The target here is an SGNH hydrolase-type esterase domain-containing protein from the mussel genus Mytilus, and the sequence we work with may be a single domain of it. SGNH hydrolases are a broad enzyme family named for four conserved residues: serine, glycine, asparagine and histidine.

Target sequence: MEKSLYGKNLHVTLLGHSLIRRLNRFMNSCDGFDNLRLLKSNFLINCRAQGGLTVARLAQQKQLCTFRYHPHIIVLQIGGNDAASRRTNASQIAQDIFAFPMYILYDLSVNHVIIEQLLYRSESVTYGGYNDKVIQIKTPLPEKIKEHDENAISFLAQP

The binder is a minibinder of 85 residues, built from helices. Its starting sequence is the first template.

Starting binder sequence: SKETRYQVKKLFAIILVDAIALRKASGDDETVNKIRDLVGSAGKDKDKLNNAISLAKEFLSSKNKEVVDLAEKIISLTEQMIKLI

Modelled complex:
Amino acid sequence: MEKSLYGKNLHVTLLGHSLIRRLNRFMNSCDGFDNLRLLKSNFLINCRAQGGLTVARLAQQKQLCTFRYHPHIIVLQIGGNDAASRRTNASQIAQDIFAFPMYILYDLSVNHVIIEQLLYRSESVTYGGYNDKVIQIKTPLPEKIKEHDENAISFLAQP
Amino acid sequence: SKETRYQVKKLFAIILVDAIALRKASGDDETVNKIRDLVGSAGKDKDKLNNAISLAKEFLSSKNKEVVDLAEKIISLTEQMIKLI
Repeated sequence: MEKSLYGKNLHVTLLGHSLIRRLNRFMNSCDGFDNLRLLKSNFLINCRAQGGLTVARLAQQKQLCTFRYHPHIIVLQIGGNDAASRRTNASQIAQDIFAFPMYILYDLSVNHVIIEQLLYRSESVTYGGYNDKVIQIKTPLPEKIKEHDENAISFLAQP
Repeated sequence: SKETRYQVKKLFAIILVDAIALRKASGDDETVNKIRDLVGSAGKDKDKLNNAISLAKEFLSSKNKEVVDLAEKIISLTEQMIKLI
């Protein structure tokens, strides 16, 4: 038994809304996908999700950022519900999304944050122009990260 | 210094998140966004930070306890930022 291999797993928390919630249900109910098929000696995957979660709700409900096991890495999937409101501004949403990686790194002392790409949605169930708004939110994020701390924040690029 | 720049980034990050919560709790998007813009654009400009504090103090008369608590926190954090720049 090699203690260095088994004593150094990385705790990863997926934090987000309905997509993360559905992924968690899938992992728990589908036998072949426990721990996202990763060896627990290398990674331990936890999901934290709330349906309908917005950045404002997350800011109000910081208990969603209180973890039983402190994560080394957080994958943040947020902003889609913010964009779903016609009344919200893309520039404001981008600034709000960026605030949380900084908070996670600097106040919560998490080692790394991965911002998951915002997904397109059917405009028949949202509104015309929703996907253009998603593009407007996504576009400034890489530059904001580069200005602040590019080594500890990354994007989960589409494959 | 590098340590000072790190502490300023930490204060800035906390202020941004608390401002998001304050905007939601107060419903006063315009005033909160002015606070955020002043803090974010201040650099070493203490006058901008003092203006942000003055705006945040307007919330201290609110009957909503969450609004008052968030405003007090933002004021305290911004005062700490002034001491570092």

These structures and outcomes all come from computation; nothing here has been measured.

The site lies mostly on target helices. Its middle is largely nonpolar, with V55, A56, A59, A99, F100, M102 and Y103. Around this sit polar and charged residues: Q60, K62, Q92, Q95, D96, D107 and, in a loop, E150. Binder helix 1 does most of the work. F12, A13, L16, V17 and I20 pack on the nonpolar middle, while D18 forms a salt bridge with target K62 and R23 forms one with target D96. Helix 2 adds N33, which hydrogen-bonds to target Q92, and R36, which pairs with target D96. In what follows, each design makes one change to the current template, and a change is carried forward only if the prediction favors it.

The first design is G40->M, on helix 2. Status of G40->M: predicted affinity is much improved over the template. Glycine has no side chain and makes no steady contact with the target; M40 packs on target F98. Elsewhere, binder K9 gains a salt bridge with target E150, K10 reaches D107 and A13 reaches Y103. A likely reason is that methionine offers a long nonpolar side chain to an aromatic neighbor. M40 joins the template.

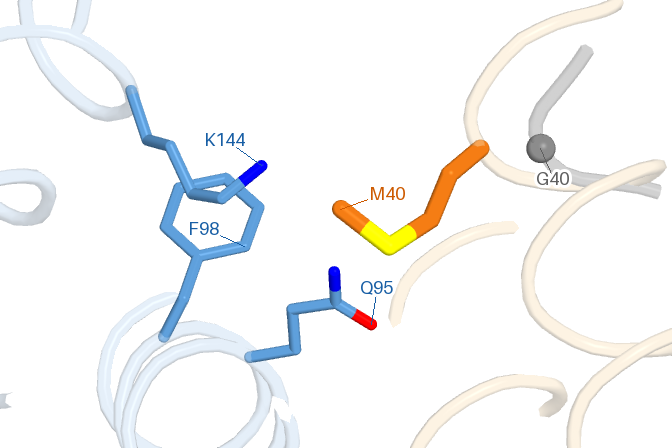
Close-up of G40->M, with the old side chain gray, the new one orange and target residues Q95, F98 and K144 blue. These views use one predicted model apiece and draw its polar contacts as dashes; only those that persist from model to model count as bonds in the text.

Next comes I20->K, in the middle of the helix 1 face. With I20->K installed, the binder is predicted to prove far inferior to the template. I20 packs on target V55, A56, A59, D96 and F100, a mostly nonpolar pocket. With K20 the model no longer settles on a trustworthy placement, so there are no new contacts to read. The probable trouble is a charged side chain where a nonpolar one was buried. The template keeps I20.

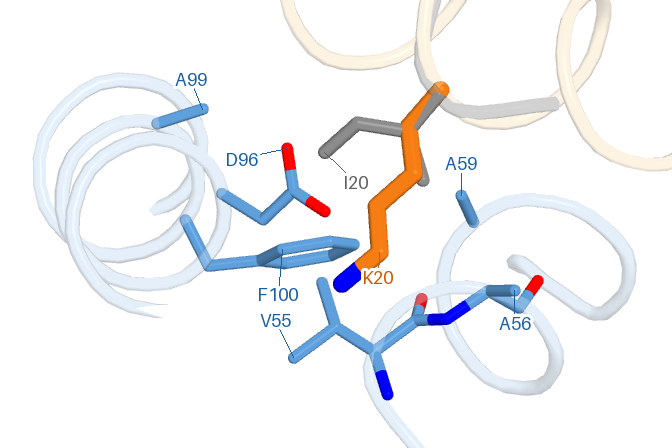
Close-up of I20->K, the variant laid onto the template's pose, with target residues V55, A56, A59, D96, A99 and F100.

One position along is A21->I. What A21->I does, basically, is reduce binding, by prediction. A21 packs on target A59; I21 keeps that contact and adds Q60, and binder K24 gains a hydrogen bond to Q60. The cost appears nearby: A13 loses Y103, V17 loses A59, and D18 loses its salt bridge with K62. It seems that the extra bulk of isoleucine disturbs its neighbors more than its own contact repays. A21 stays.

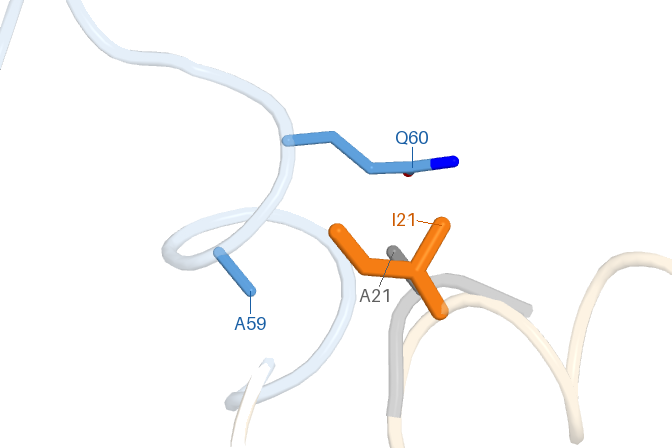
Close-up of A21->I, with target residues A59 and Q60.

Now K24->E, which reverses a charge further along helix 1. The predicted outcome of K24->E for engagement of the target is no real change. K24 packs on target A56 and Q60, and E24 packs on the same two; the only listed loss is I20's contact with F100. Neither target neighbor is charged, which may be why the sign of the charge matters so little. The template keeps K24.

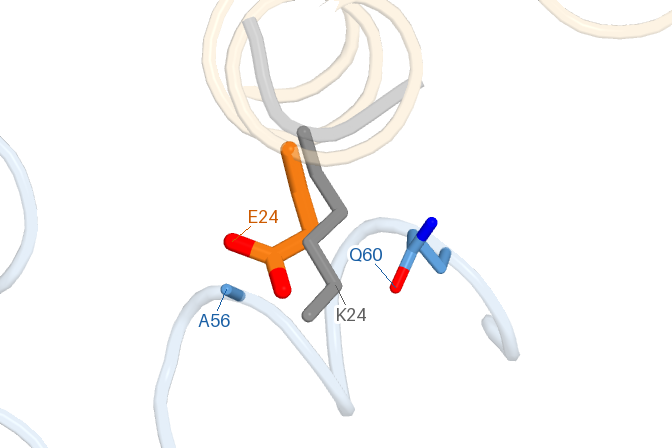
Close-up of K24->E, with target residues A56 and Q60.

The next design is F12->L, near the start of the helix 1 contact surface. Status of F12->L: predicted affinity is diminished versus the template. F12 packs on target F98, M102 and H148, whereas L12 makes no steady contact at all. Binder K9 also loses a hydrogen bond to the backbone of H148, L16 loses A99, and R36 loses its packing on Q95. Leucine is nonpolar too, but smaller and without an aromatic ring, and that probably leaves the spot underfilled. F12 stays.

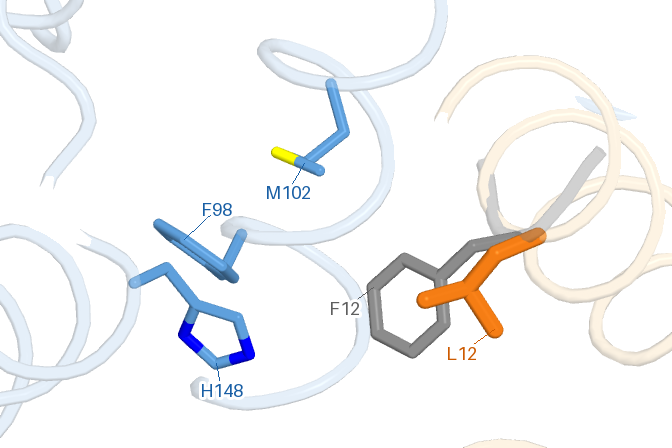
Close-up of F12->L, with target residues F98, M102 and H148.

Beside it is A13->V, a modest increase in size. With A13->V installed, the binder is predicted to prove much inferior. A13 packs on target M102 and Y103; for V13 the model gives no placement we can rely on. Alanine and valine are both nonpolar, so the likelier problem is the added bulk, as though the helix sits close to the target here. The template keeps A13.

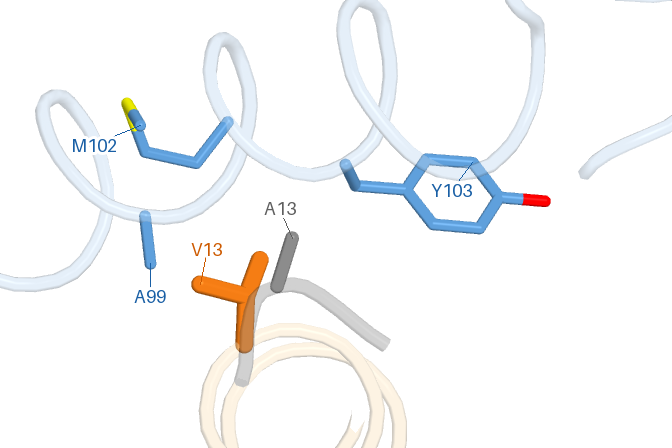
Close-up of A13->V, with target residues A99, M102 and Y103.

Moving to helix 4, we try E66->R. What E66->R does, basically, is leave predicted binding about as it was. E66 only grazes target Q60, and R66 does the same. A residue at the margin of the interface, facing an uncharged neighbor, plausibly has little say even when its charge is reversed. E66 stays in the template.

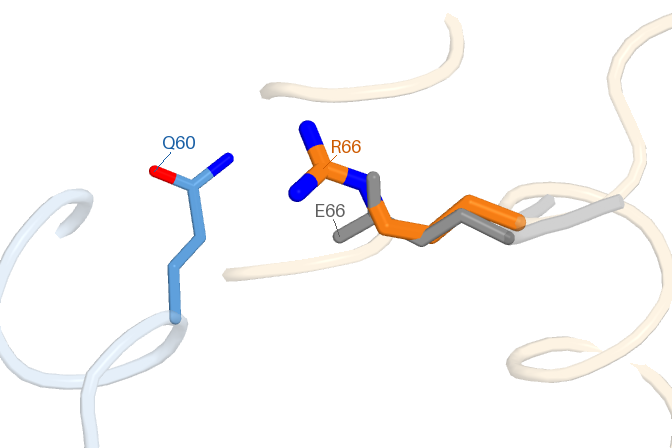
Close-up of E66->R, with target residue Q60.

Back on helix 1 we have V17->W, a large increase in size. The predicted outcome of V17->W for engagement of the target is a loss. V17 packs on target A59, A99, F100 and Y103. W17 holds all four and adds V55 and L58, and A13 gains Y106. Yet K10 loses D107, and F12 loses both M102 and H148. More contact at one residue is not a better interface overall; the bulk of tryptophan probably costs its neighbors their fit. V17 stays.

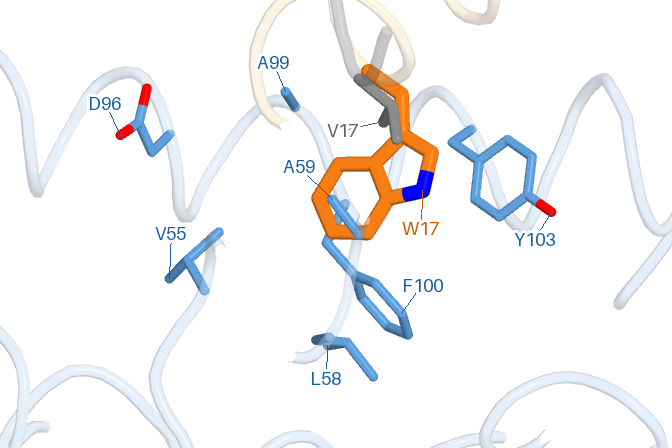
Close-up of V17->W, with target residues V55, L58, A59, D96, A99, F100 and Y103.

We return to position 12 with F12->M. Status of F12->M: predicted affinity is diminished versus the template. F12 packs on target F98, M102 and H148, while M12 has only a slight touch on M102, and L16 loses A99. Methionine is long and nonpolar, so greasiness alone does not seem to be enough. Alongside the leucine result, this suggests that the aromatic ring matters. The template keeps F12.

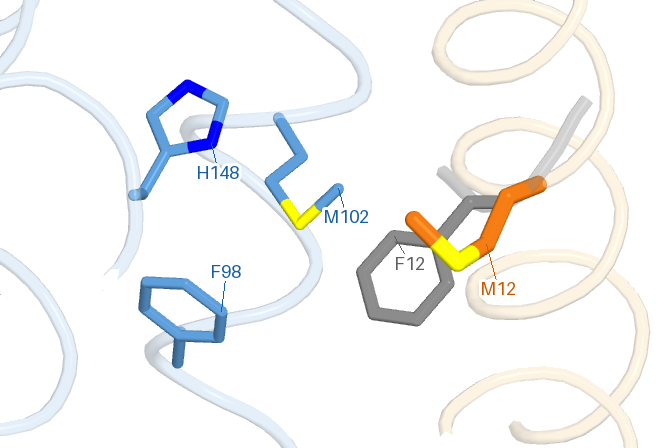
Close-up of F12->M, with target residues F98, M102 and H148.

Then K10->Y, at the outer end of helix 1. With K10->Y installed, the binder is predicted to be roughly equivalent to the template. K10 packs on target Y106 and D107. Y10 instead packs on target L14, L36, V75 and E116, with a hydrogen bond to E116, because the whole binder is now modelled in a different pose. The similar outcome therefore tells us little about what tyrosine would do at the original site. K10 stays.

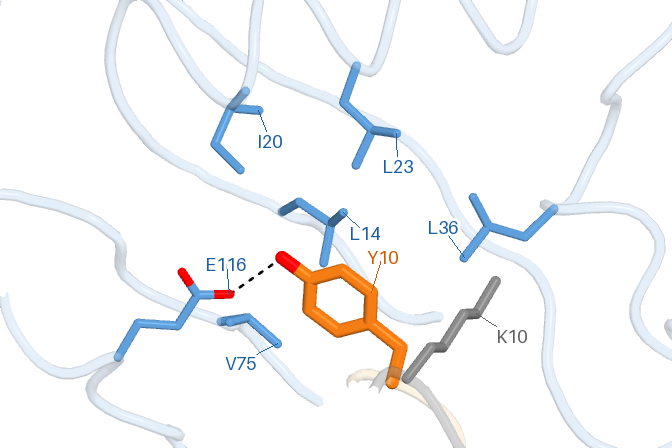
Close-up of K10->Y, the old binder laid onto the new pose, with target residues L14, I20, L23, L36, V75 and E116.

The next design is R23->L. What R23->L does, basically, is sharply reduce predicted binding. R23 packs on target Q92 and forms a salt bridge with D96; L23 makes no steady contact. On helix 2, N33 loses its hydrogen bond to Q92 and R36 its packing on Q95; I20 also loses F100, though A21 gains Q60. Leucine cannot answer the negative charge of D96, which is the likely heart of the matter. The template keeps R23.

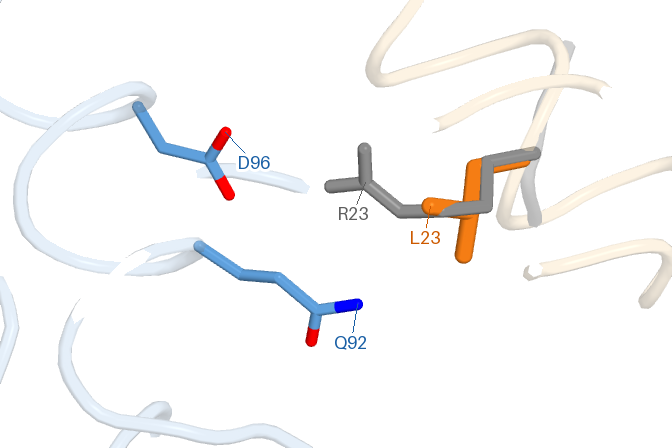
Close-up of R23->L, with target residues Q92 and D96.

Position 13 comes up again, this time with A13->G. The predicted outcome of A13->G for engagement of the target is an improvement. A13 packs on target M102 and Y103; G13 merely brushes A99, M102 and Y103. Binder K9 gains packing on M102 and E150 but gives up its hydrogen bond to the backbone of H148. Since valine fares badly here and glycine well, the best guess is that space is tight and a smaller residue eases it. G13 joins M40 in the template.

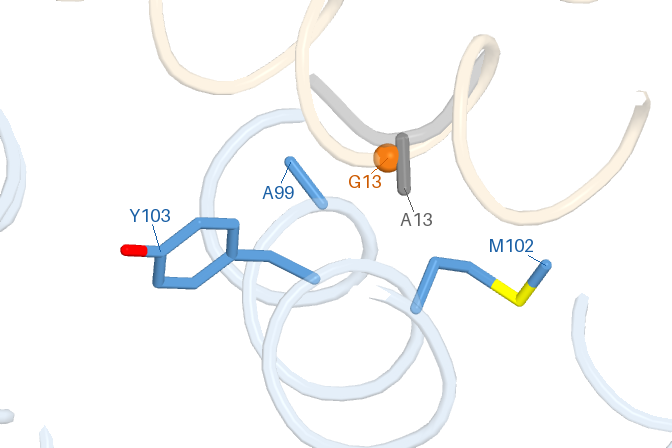
Close-up of A13->G, with target residues A99, M102 and Y103.

Now K10->H. Status of K10->H: predicted affinity is greatly diminished versus the template. This one is a puzzle. K10 packs on target Y106 and D107; H10 packs on both and even adds a hydrogen bond to D107. The contacts do not explain the drop, and we should leave it at that. K10 stays.

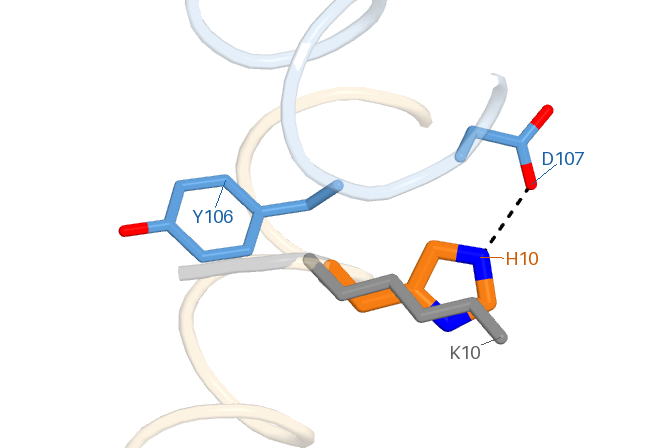
Close-up of K10->H, with target residues Y106 and D107.

Next is L16->K, on the nonpolar face of helix 1. With L16->K installed, the binder is predicted to prove far inferior. L16 packs on target A99, and K16 still does. However, K9 loses its packing on E150, and F12 loses both M102 and H148. Placing a charge against a small nonpolar residue is a poor match, and that probably contributes. The template keeps L16.

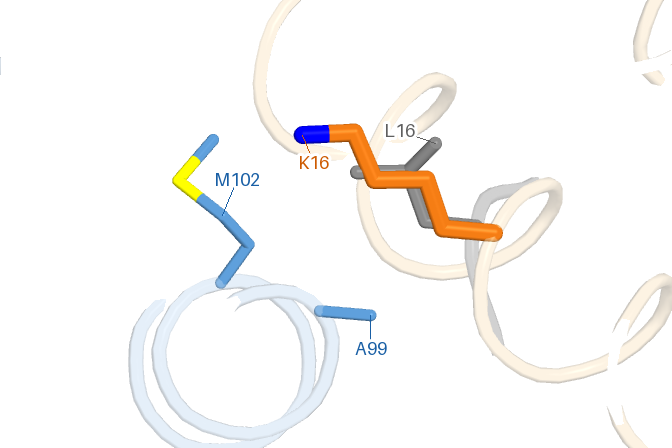
Close-up of L16->K, with target residues A99 and M102.

Then D18->N, nearly the same size but without the charge. What D18->N does, basically, is reduce predicted binding. D18 holds a salt bridge with target K62, and N18 makes no steady contact. M40 also loses F98. The simplest reading is that the positive K62 favors a negative partner, which asparagine is not. D18 stays.

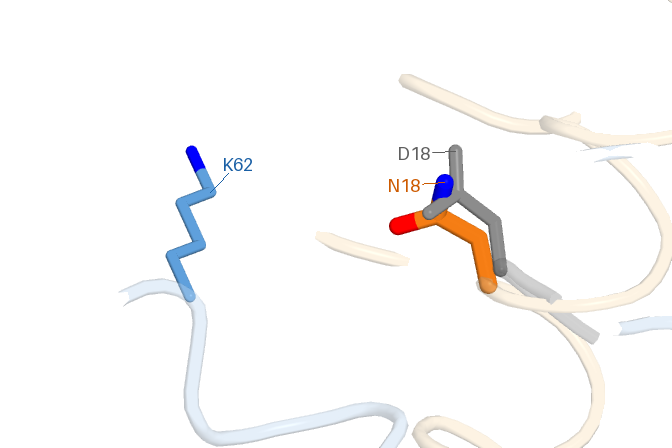
Close-up of D18->N, with target residue K62.

At position 24 we now try K24->Q, which removes the charge. The predicted outcome of K24->Q for engagement of the target is essentially no change. K24 and Q24 both pack on target A56 and Q60, though M40 loses its contact with F98. With glutamate also about level here, the charge at this position seems to matter little. The template keeps K24.

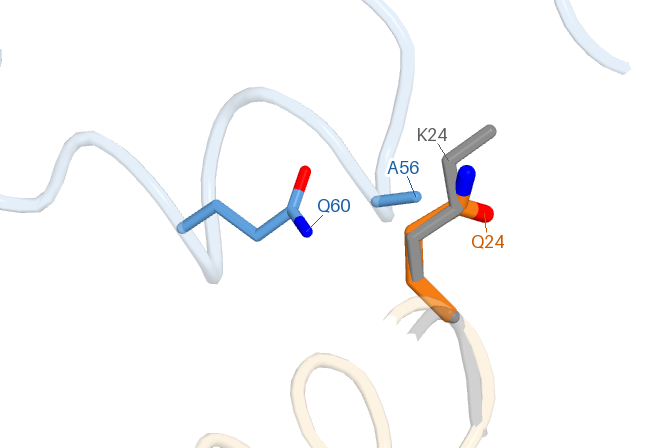
Close-up of K24->Q, with target residues A56 and Q60.

D18->E keeps the charge and lengthens the side chain. Status of D18->E: predicted affinity is about the same as the template's. D18 forms the salt bridge with target K62, while E18 shows no steady contact. On helix 4, K73 no longer sits close to K62, which removes a pairing of like charges. Perhaps a negative charge near K62 is useful even without a steady bridge, which would also fit the asparagine result. D18 stays.

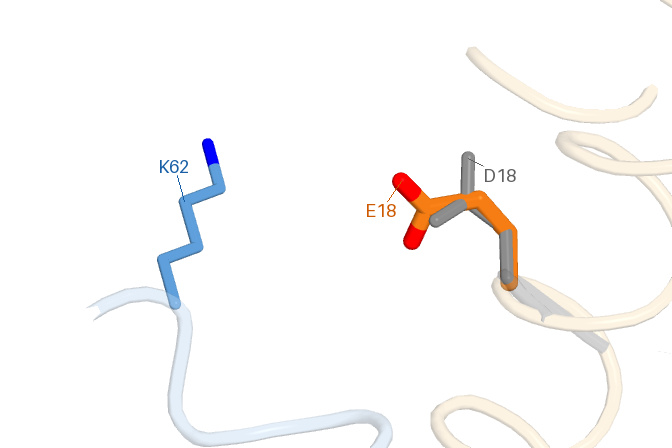
Close-up of D18->E, with target residue K62.

Last is I20->P. With I20->P installed, the binder is predicted to prove far inferior. I20 packs on target V55, A56, A59, D96 and F100, and P20 leaves the model without a dependable placement. Proline disrupts helices when placed inside them, and position 20 is well within helix 1, so the helix itself may suffer. The template keeps I20.

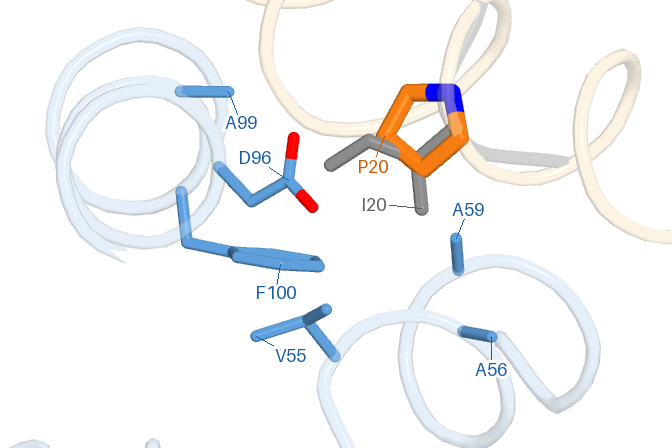
Close-up of I20->P, the variant laid onto the template's pose, with target residues V55, A56, A59, D96, A99 and F100.

The best design overall is therefore the starting binder with G40->M and A13->G. It is predicted to be far better than the start, and its modelled interface is confident.

Final binder sequence: SKETRYQVKKLFGIILVDAIALRKASGDDETVNKIRDLVMSAGKDKDKLNNAISLAKEFLSSKNKEVVDLAEKIISLTEQMIKLI

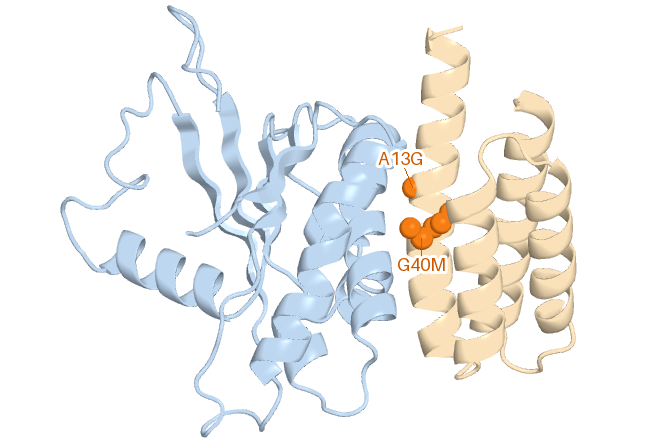
The whole final complex, with the target pale blue, the binder pale orange and the side chains that differ from the start shown as orange spheres.

What do the predictions say this target wants? Above all, a well-fitted helix 1. Position 20 favors a nonpolar side chain such as isoleucine against V55, A56, A59 and F100; lysine and proline both fail there. Position 12 favors phenylalanine over leucine or methionine, and position 16 favors leucine over lysine.

Size needs restraint. Position 13 favors glycine over alanine, and alanine over valine. Positions 17 and 21 favor valine and alanine over the bulkier tryptophan and isoleucine, even though those larger residues gain contacts of their own.

Charge should answer charge. Arginine at 23 suits D96, and a negative residue at 18 suits K62, with aspartate and glutamate about level. On helix 2, methionine at 40 is favored over glycine, probably through F98, though other contacts shift with it.

Positions 24 and 66 tolerate the swaps tried, so they are reasonable places to change for other reasons. Position 10 remains open: lysine is the safe choice, histidine is predicted to do badly for no visible reason, and tyrosine moves the binder elsewhere. In short, the predictions favor keeping the nonpolar middle free of charge, avoiding bulk where the helix sits close, and judging any change by what its neighbors lose as well as by what it gains.